Side-chain replacements in a nanobody against acyl-CoA thioesterase

The target is an acyl-CoA thioesterase from Eubacteriales.

Target sequence: MLKHKHDFEVQGYELDSFNHVNNAVYLNYLESARWNFFKDHGYLEFMMSERIYPVVIEAHIKYIRELKIFNKCTIETVWDIESNYIIANHNIRNKDTGLKVAKSTVKMALVSEEKIIQDIPENLKNKIKKTI

Starting nanobody, numbered sequentially along the chain: QVQLQESGGGLVQAGGSLRLSCAASGSISSFNAVGWYRQAPGKQRELVAHSFLYGITLYADSVKGRFTISRDNAKNTVYLQMNSLKPEDTAVYYCNARSFSIGAPPKDYWGQGTQVTVSS

Predicted starting complex, target first:
Amino acid sequence: MLKHKHDFEVQGYELDSFNHVNNAVYLNYLESARWNFFKDHGYLEFMMSERIYPVVIEAHIKYIRELKIFNKCTIETVWDIESNYIIANHNIRNKDTGLKVAKSTVKMALVSEEKIIQDIPENLKNKIKKTI
Amino acid sequence: QVQLQESGGGLVQAGGSLRLSCAASGSISSFNAVGWYRQAPGKQRELVAHSFLYGITLYADSVKGRFTISRDNAKNTVYLQMNSLKPEDTAVYYCNARSFSIGAPPKDYWGQGTQVTVSS
Repeated sequence: MLKHKHDFEVQGYELDSFNHVNNAVYLNYLESARWNFFKDHGYLEFMMSERIYPVVIEAHIKYIRELKIFNKCTIETVWDIESNYIIANHNIRNKDTGLKVAKSTVKMALVSEEKIIQDIPENLKNKIKKTI
Repeated sequence: QVQLQESGGGLVQAGGSLRLSCAASGSISSFNAVGWYRQAPGKQRELVAHSFLYGITLYADSVKGRFTISRDNAKNTVYLQMNSLKPEDTAVYYCNARSFSIGAPPKDYWGQGTQVTVSS
């Protein structure tokens, strides 16, 4: 299973009226981690050339600890394949305390102009499934 | 329907700079990728740069270090800062936006193009 790390710092963006990060924003941090993985592994070029795009169809998230402005975190993502779906297993930790912040599983499908759910190309399957 | 309109093209001497703008009639934050392609006479249209979500960018090798793509979601505008221009950069530059989501086919939108001419 392919692993990836992505660091972020909570920035000055709209906080809710209680001065903490809105729950929906956690999903944005996770999406940023997935897009950085696509950049790091050449999948941006693949998407643009092959016109085959990853889209989220399911997301499950467990909120463990709240985040405040300027908290520094790391997201570890473990990538897997289940049938014709690409699975991202995300774990967010606070870098300063080492404590868990959130855990999520995101299920993605590939879409193209010709198919609503595109079969996963064999070379992509091999990259995701190659040895730990 | 989203319409894209490029501006900022023109004639510039080699080593010079230009900034292209692409104004969208709708929200560019709804697109997964926005960017620039170019086409020189007698050549195929080629990728120049794309901006994705979260500040992620993709550049053609021929423009890396010279060109910078950026976007301003509040203004629904994509910019291409072109520095150290070369005669080889002469082309019509096209704005492109792509969206892909569950439940809908992927979509491409193209602007009409703006001419950039770099004289030696």

All structures and binding effects here are computer predictions, not measurements.

1. Problem: Binder A33 touches target M48, L58 target L44 and E45, and F100 target W35 and Y53, while R98 hydrogen-bonds to target Y53 and the M48 backbone. What does A33S/L58G/R98P/F100L do? Solution: Predicted binding is greatly reduced, with no reliable placement on the target. Trimming several contacting side chains at once probably removes too much support.

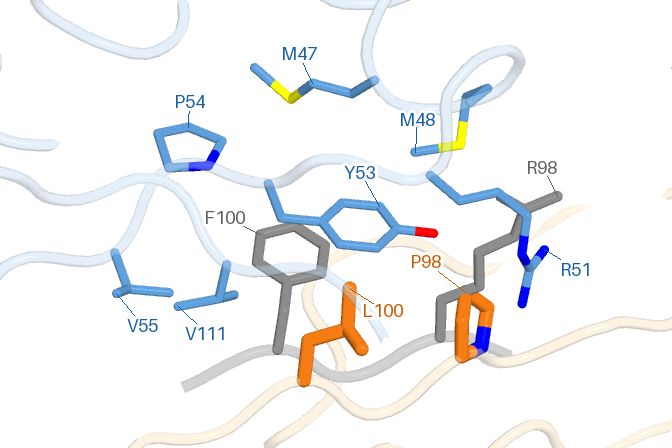
F100L/R98P overlaid on the earlier pose, with old side chains gray, new ones orange, and target residues including M48 and Y53 blue. Dashes in these pictures mark polar contacts in a single prediction; the text follows the consensus of the predictions, so the two can differ.

2. Problem: Binder R98 makes its hydrogen bonds close to positively charged target R51, and S101 grazes target V55. How does R98L/S101T fare? Solution: Predicted affinity increases, and both replacements are kept. L98 rests against target M48 and Y53, while T101 remains peripheral. Nonpolar packing and relief from charge repulsion may outweigh the lost hydrogen bonds.

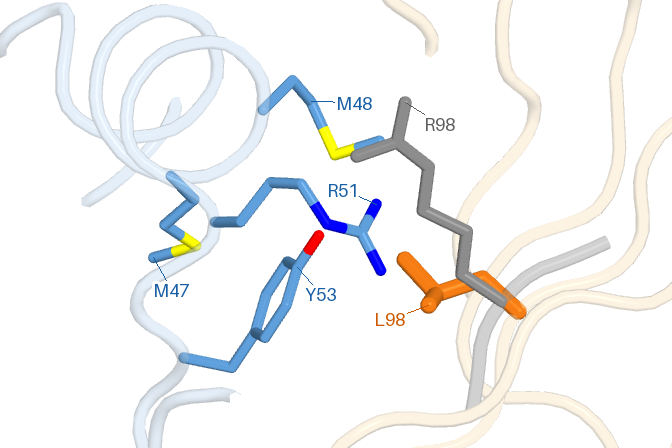
R98L beside target M48, R51 and Y53.

3. Problem: Binder F52 and L58 share target L44 and M48, F100 meets target W35, Y53 and P54, and G103 brushes target I116. What follows from F52L/L58F/F100H/G103A? Solution: The design is far inferior by the score to the best design so far. Its pose is uncertain, but reshaping these hydrophobic contacts plausibly spoils the fit.

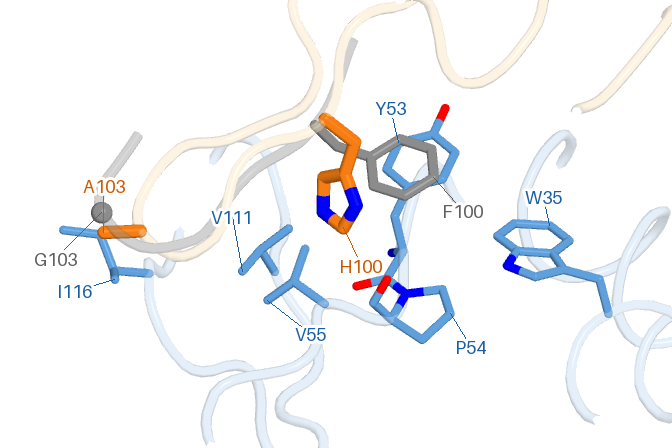
F100H/G103A overlaid on the earlier pose, near target W35, Y53 and I116.

4. Problem: Binder L53 grazes target E31, I56 meets target W35, N36 and K39, and F100 and P106 both touch target Y53. What about L53P/I56V/F100W/P106V? Solution: Predicted binding is improved, and all four carry forward. W100 hydrogen-bonds to the target P54 backbone, which a phenylalanine ring cannot do. W100 and V106 reach target V111, P53 meets target W35, and V56 adds target L44. Any of these gains may contribute.

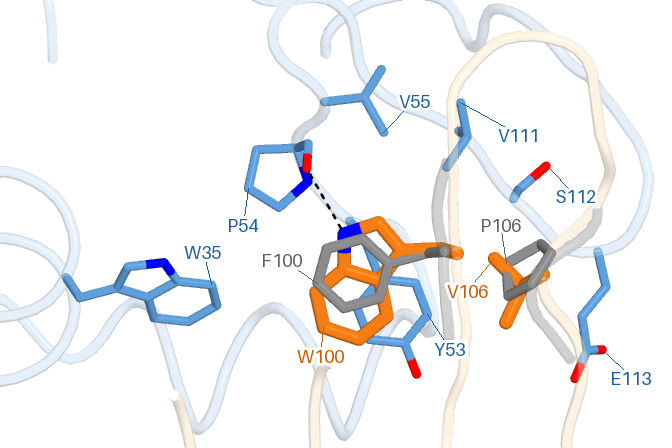
F100W/P106V with target W35, Y53, P54 and V111.

5. Problem: Binder V56 lies against target W35, N36, K39 and L44, and L98 against target M48 and Y53. What does V56P/L98M change? Solution: Predicted affinity decreases sharply. P56 loses target N36, M98 loses target M48, and binder Y54 trades its hydrogen bond with target E31 for a backbone bond to S32. Proline may distort the CDR2 loop.

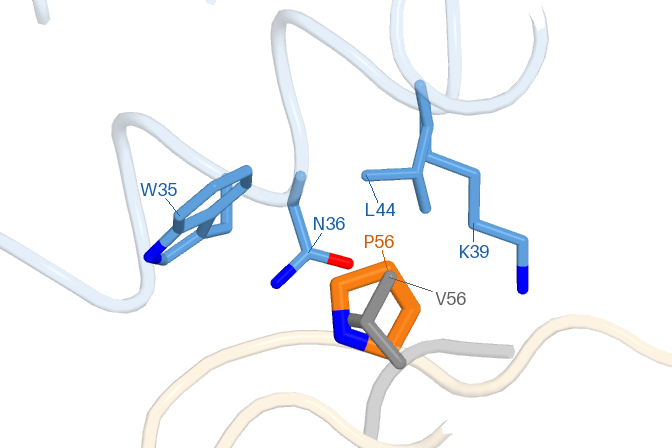
V56P facing target W35, N36, K39 and L44.

6. Problem: Binder Y54 hydrogen-bonds to target E31, T57 grazes target K39, L58 covers target L44, E45 and M48, and V106 reaches target V111. How does Y54F/T57V/L58D/V106A compare? Solution: It is far inferior by the score. F54 keeps the packing but lacks the bonding hydroxyl, D58 only skims target L44, and A106 loses target V111. Aspartate probably suits a greasy patch beside a glutamate poorly.

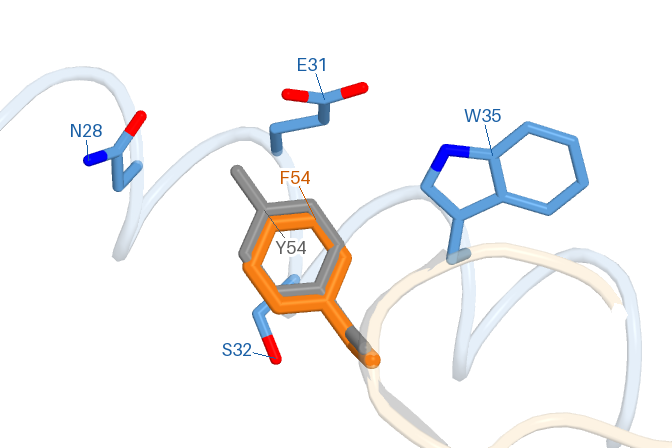
Y54F with target N28, E31, S32 and W35.

7. Problem: Binder V56 sits against target W35 and its neighbors, I102 against target I57 and P105 against target E113, while G103 brushes target I116. What comes of V56I/I102L/G103V/P105G? Solution: Predicted binding is essentially unchanged, so nothing is kept. I56 retains the same partners, L102 shifts to target V55, and V103 and G105 make no lasting contact. These positions appear tolerant.

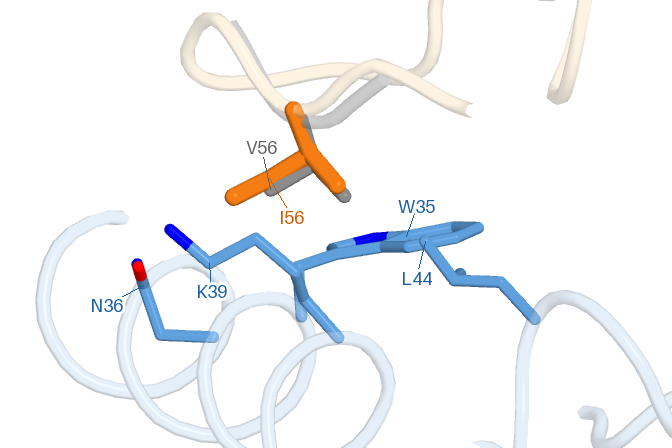
V56I against target W35, N36, K39 and L44.

8. Problem: Binder G55 has no stable partner, while I102, G103 and P105 lie by target I57, I116 and E113 respectively. What does G55N/I102L/G103A/P105G do? Solution: Predicted affinity stays about level, and the best design so far stands. L102 spreads over target V55, I57 and V111, but binder V106 loses target V111, so gains and losses may cancel.

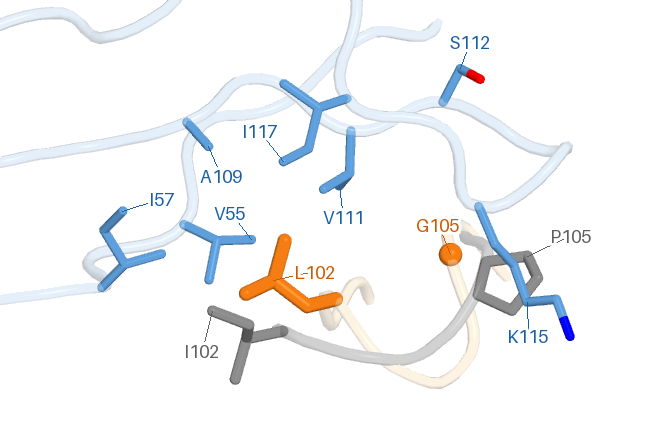
I102L/P105G near target V55, I57, V111 and S112.

9. Problem: Binder P53 and Y54 touch target W35, Y54 also bonds to target E31, T57 skims target K39, and P105 meets target E113. How does P53V/Y54T/T57V/P105G fare? Solution: Predicted binding is strongly reduced. T54 merely grazes target E45, and the other new residues hold no contact. Losing the tyrosine ring and the rigid proline probably dislodges CDR2.

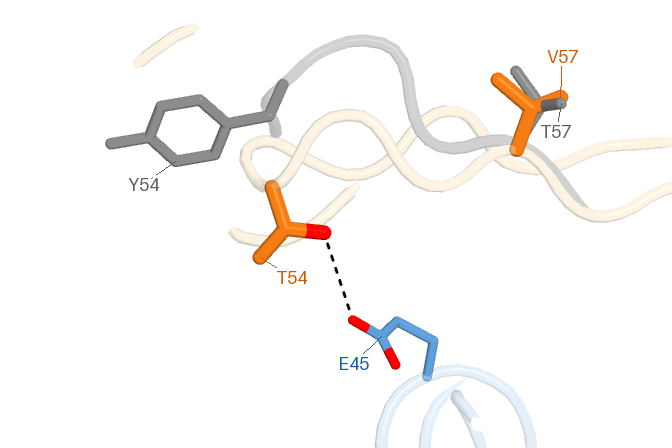
Y54T/T57V near target E45, with the old binder overlaid on the new pose.

10. Problem: Binder H50 touches target M48, and V56 touches target W35, N36, K39 and L44. What happens with H50A/V56A? Solution: Predicted binding is about unchanged, and neither replacement is adopted. A50 has no lasting contact, and A56 keeps only target K39. The lost contacts apparently contribute little, so touching the target need not make a residue essential.

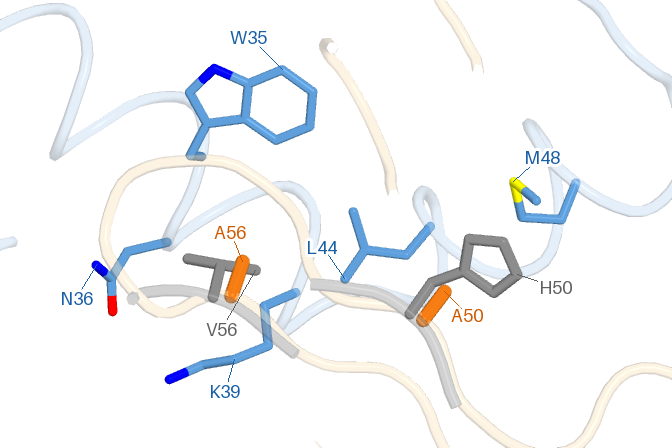
H50A/V56A with target W35, K39, L44 and M48.

11. Problem: Binder Y54 bonds to target E31, L98 meets target M48 and Y53, I102 target I57, and P105 target E113. What results from Y54Q/L98F/I102W/P105T? Solution: Predicted affinity decreases steeply, and no dependable pose emerges. Glutamine may fail to replace the tyrosine ring, or the new aromatics may crowd the CDR3 loop.

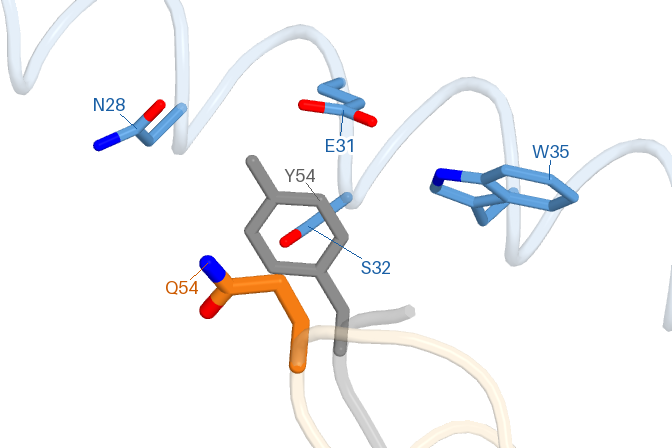
Y54Q beside target N28, E31, S32 and W35.

12. Problem: Binder V56, I102 and P105 contact target W35, I57 and E113 respectively, and G103 skims target I116. Where does V56I/I102L/G103L/P105G land? Solution: It is roughly level by the score and is not kept. I56 preserves valine's contacts, L102 covers target V55 and I57, and L103 finds no partner, suggesting that bulk there adds little.

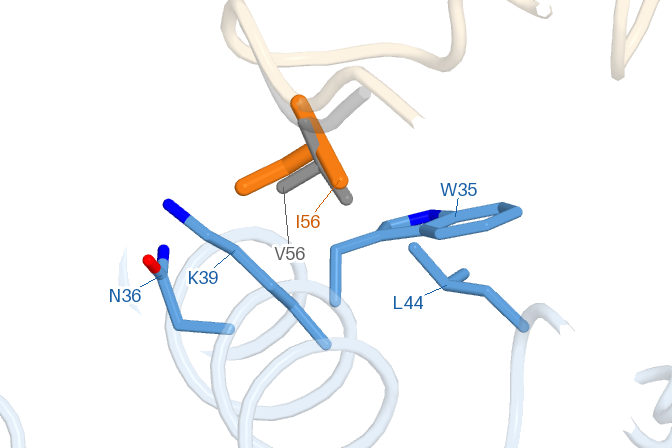
V56I among target W35, N36, K39 and L44.

13. Problem: Binder L58 covers target L44, E45 and M48, while W100 touches target W35, Y53 and V111 and bonds to the P54 backbone. What does L58V/W100I do? Solution: Predicted binding is greatly reduced. V58 hardly reaches the target, and I100 retains only target Y53, without the hydrogen bond. Hydrophobic character seems insufficient without the necessary reach and shape.

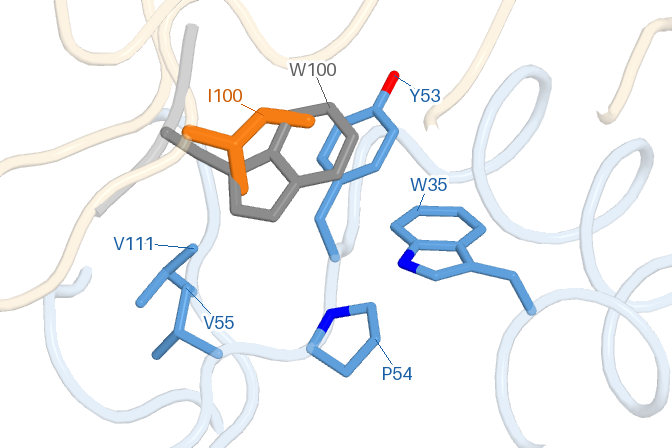
W100I with target W35, Y53, P54 and V111.

14. Problem: Binder V34 has no stable target contact, I102 touches target I57, P105 touches target E113, and D108 forms a salt bridge with target R51. How does V34I/I102L/P105G/D108E compare? Solution: It is superior by the score and becomes the best design so far. L102 contacts target V55, I57 and I117, E108 keeps the salt bridge, and I34 and G105 lack target partners. I102L/P105G brings no gain in designs 7, 8 and 12, so V34I, D108E or retaining G103 may matter.

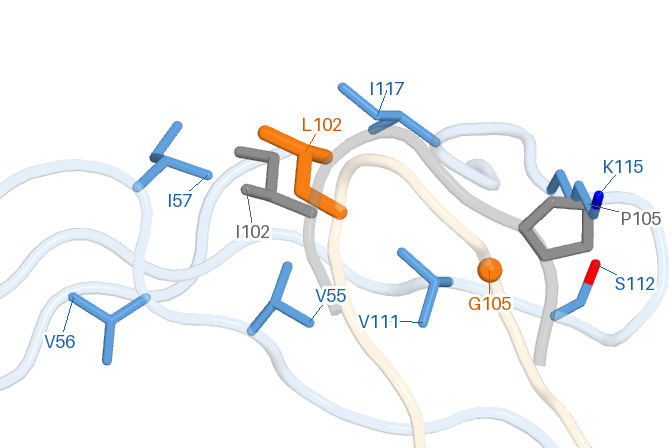
I102L/P105G near target V55, I57 and I117.

15. Problem: Binder V56 nestles among target W35, N36, K39 and L44, while G105 holds no contact. What about V56R/G105E? Solution: Predicted affinity decreases sharply, leaving the pose uncertain. Repulsion is a plausible cause, since R56 would lie near target K39 and E105 near target E113.

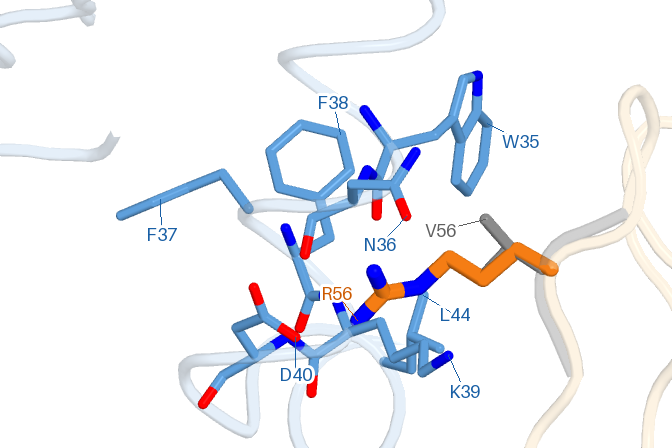
V56R overlaid on the earlier pose, by target W35, N36, K39 and L44.

16. Problem: Binder F52 spans target W35, L44 and M48, N32 and T57 graze target W35 and K39 respectively, and N96 lacks a target partner. What follows from N32K/F52I/T57H/N96Y? Solution: The design is far inferior by the score and cannot be placed reliably. Losing the central ring may be responsible, though the other replacements could disturb the loops.

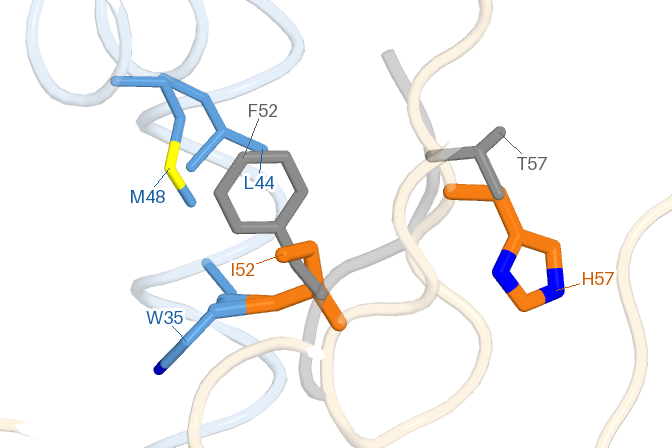
F52I/T57H with target W35, L44 and M48.

17. Problem: Binder F52 reaches target M48, Y54 bonds to target E31, E108 pairs with target R51, and A104 has no lasting contact. How does F52Y/Y54R/A104P/E108V fare? Solution: Predicted binding is strongly reduced. R54 forms a salt bridge with target E14 and P104 meets target I57, but the three old interactions disappear. The new contacts apparently cannot compensate.

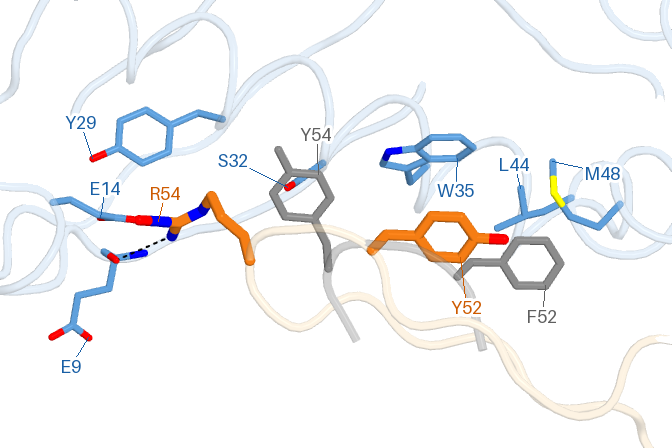
F52Y/Y54R near target E14, Y29, W35 and M48.

18. Problem: Binder V56 contacts target W35, N36, K39 and L44, whereas N96 holds no target contact. What does V56Y/N96V change? Solution: Predicted affinity decreases. Y56 gains a hydrogen bond to target N36, but both it and binder L58 lose target L44. The large ring may displace neighboring packing.

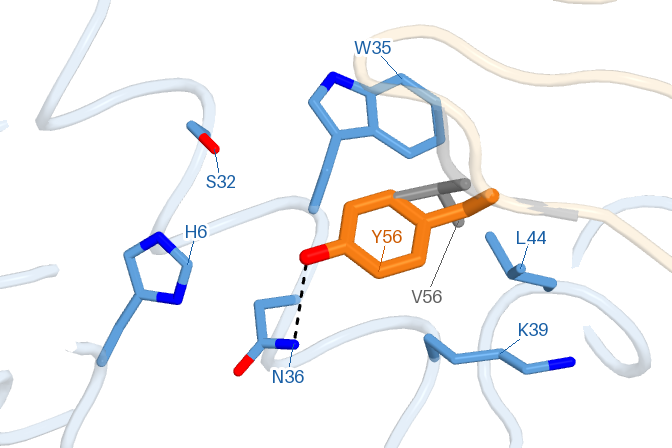
V56Y beside target W35, N36, K39 and L44.

Design 14 is the best overall, far superior to the start by the score, and its interface is confidently predicted. It carries V34I/L53P/I56V/R98L/F100W/S101T/I102L/P105G/P106V/D108E.

Final sequence: QVQLQESGGGLVQAGGSLRLSCAASGSISSFNAIGWYRQAPGKQRELVAHSFPYGVTLYADSVKGRFTISRDNAKNTVYLQMNSLKPEDTAVYYCNALSWTLGAGVKEYWGQGTQVTVSS

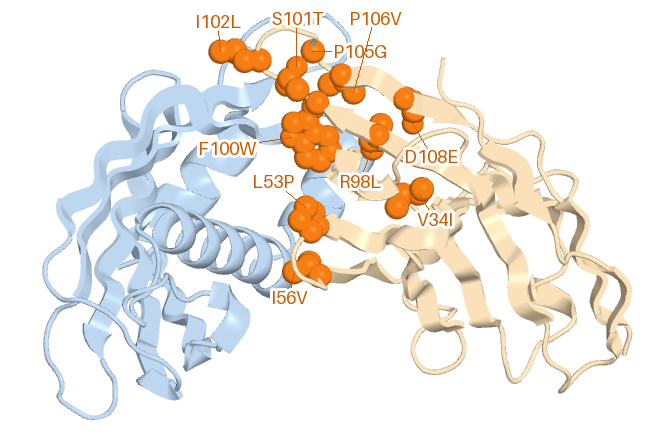
The final complex, with the target pale blue, the binder pale orange and side chains differing from the start as orange spheres.

The predictions favor hydrophobic coverage of target W35, L44, M48 and Y53, supported by a few polar bonds. Because replacements always come in groups, each position's role is an inference. Against the target helices, the favored binder residues are aromatic F52, Y54 with its hydroxyl for target E31, nonpolar L58, and a small or medium aliphatic residue at 56. Toward the strands, they are uncharged L98, W100 bonding to the target P54 backbone, and aliphatic residues at 102 and 106, with an acid at 108 for target loop residue R51.

The predictions disfavor removing the rings at binder positions 52, 54 and 100, shortening L58, placing proline or bulky residues at 56, and adding like charges near target K39, E45 or E113.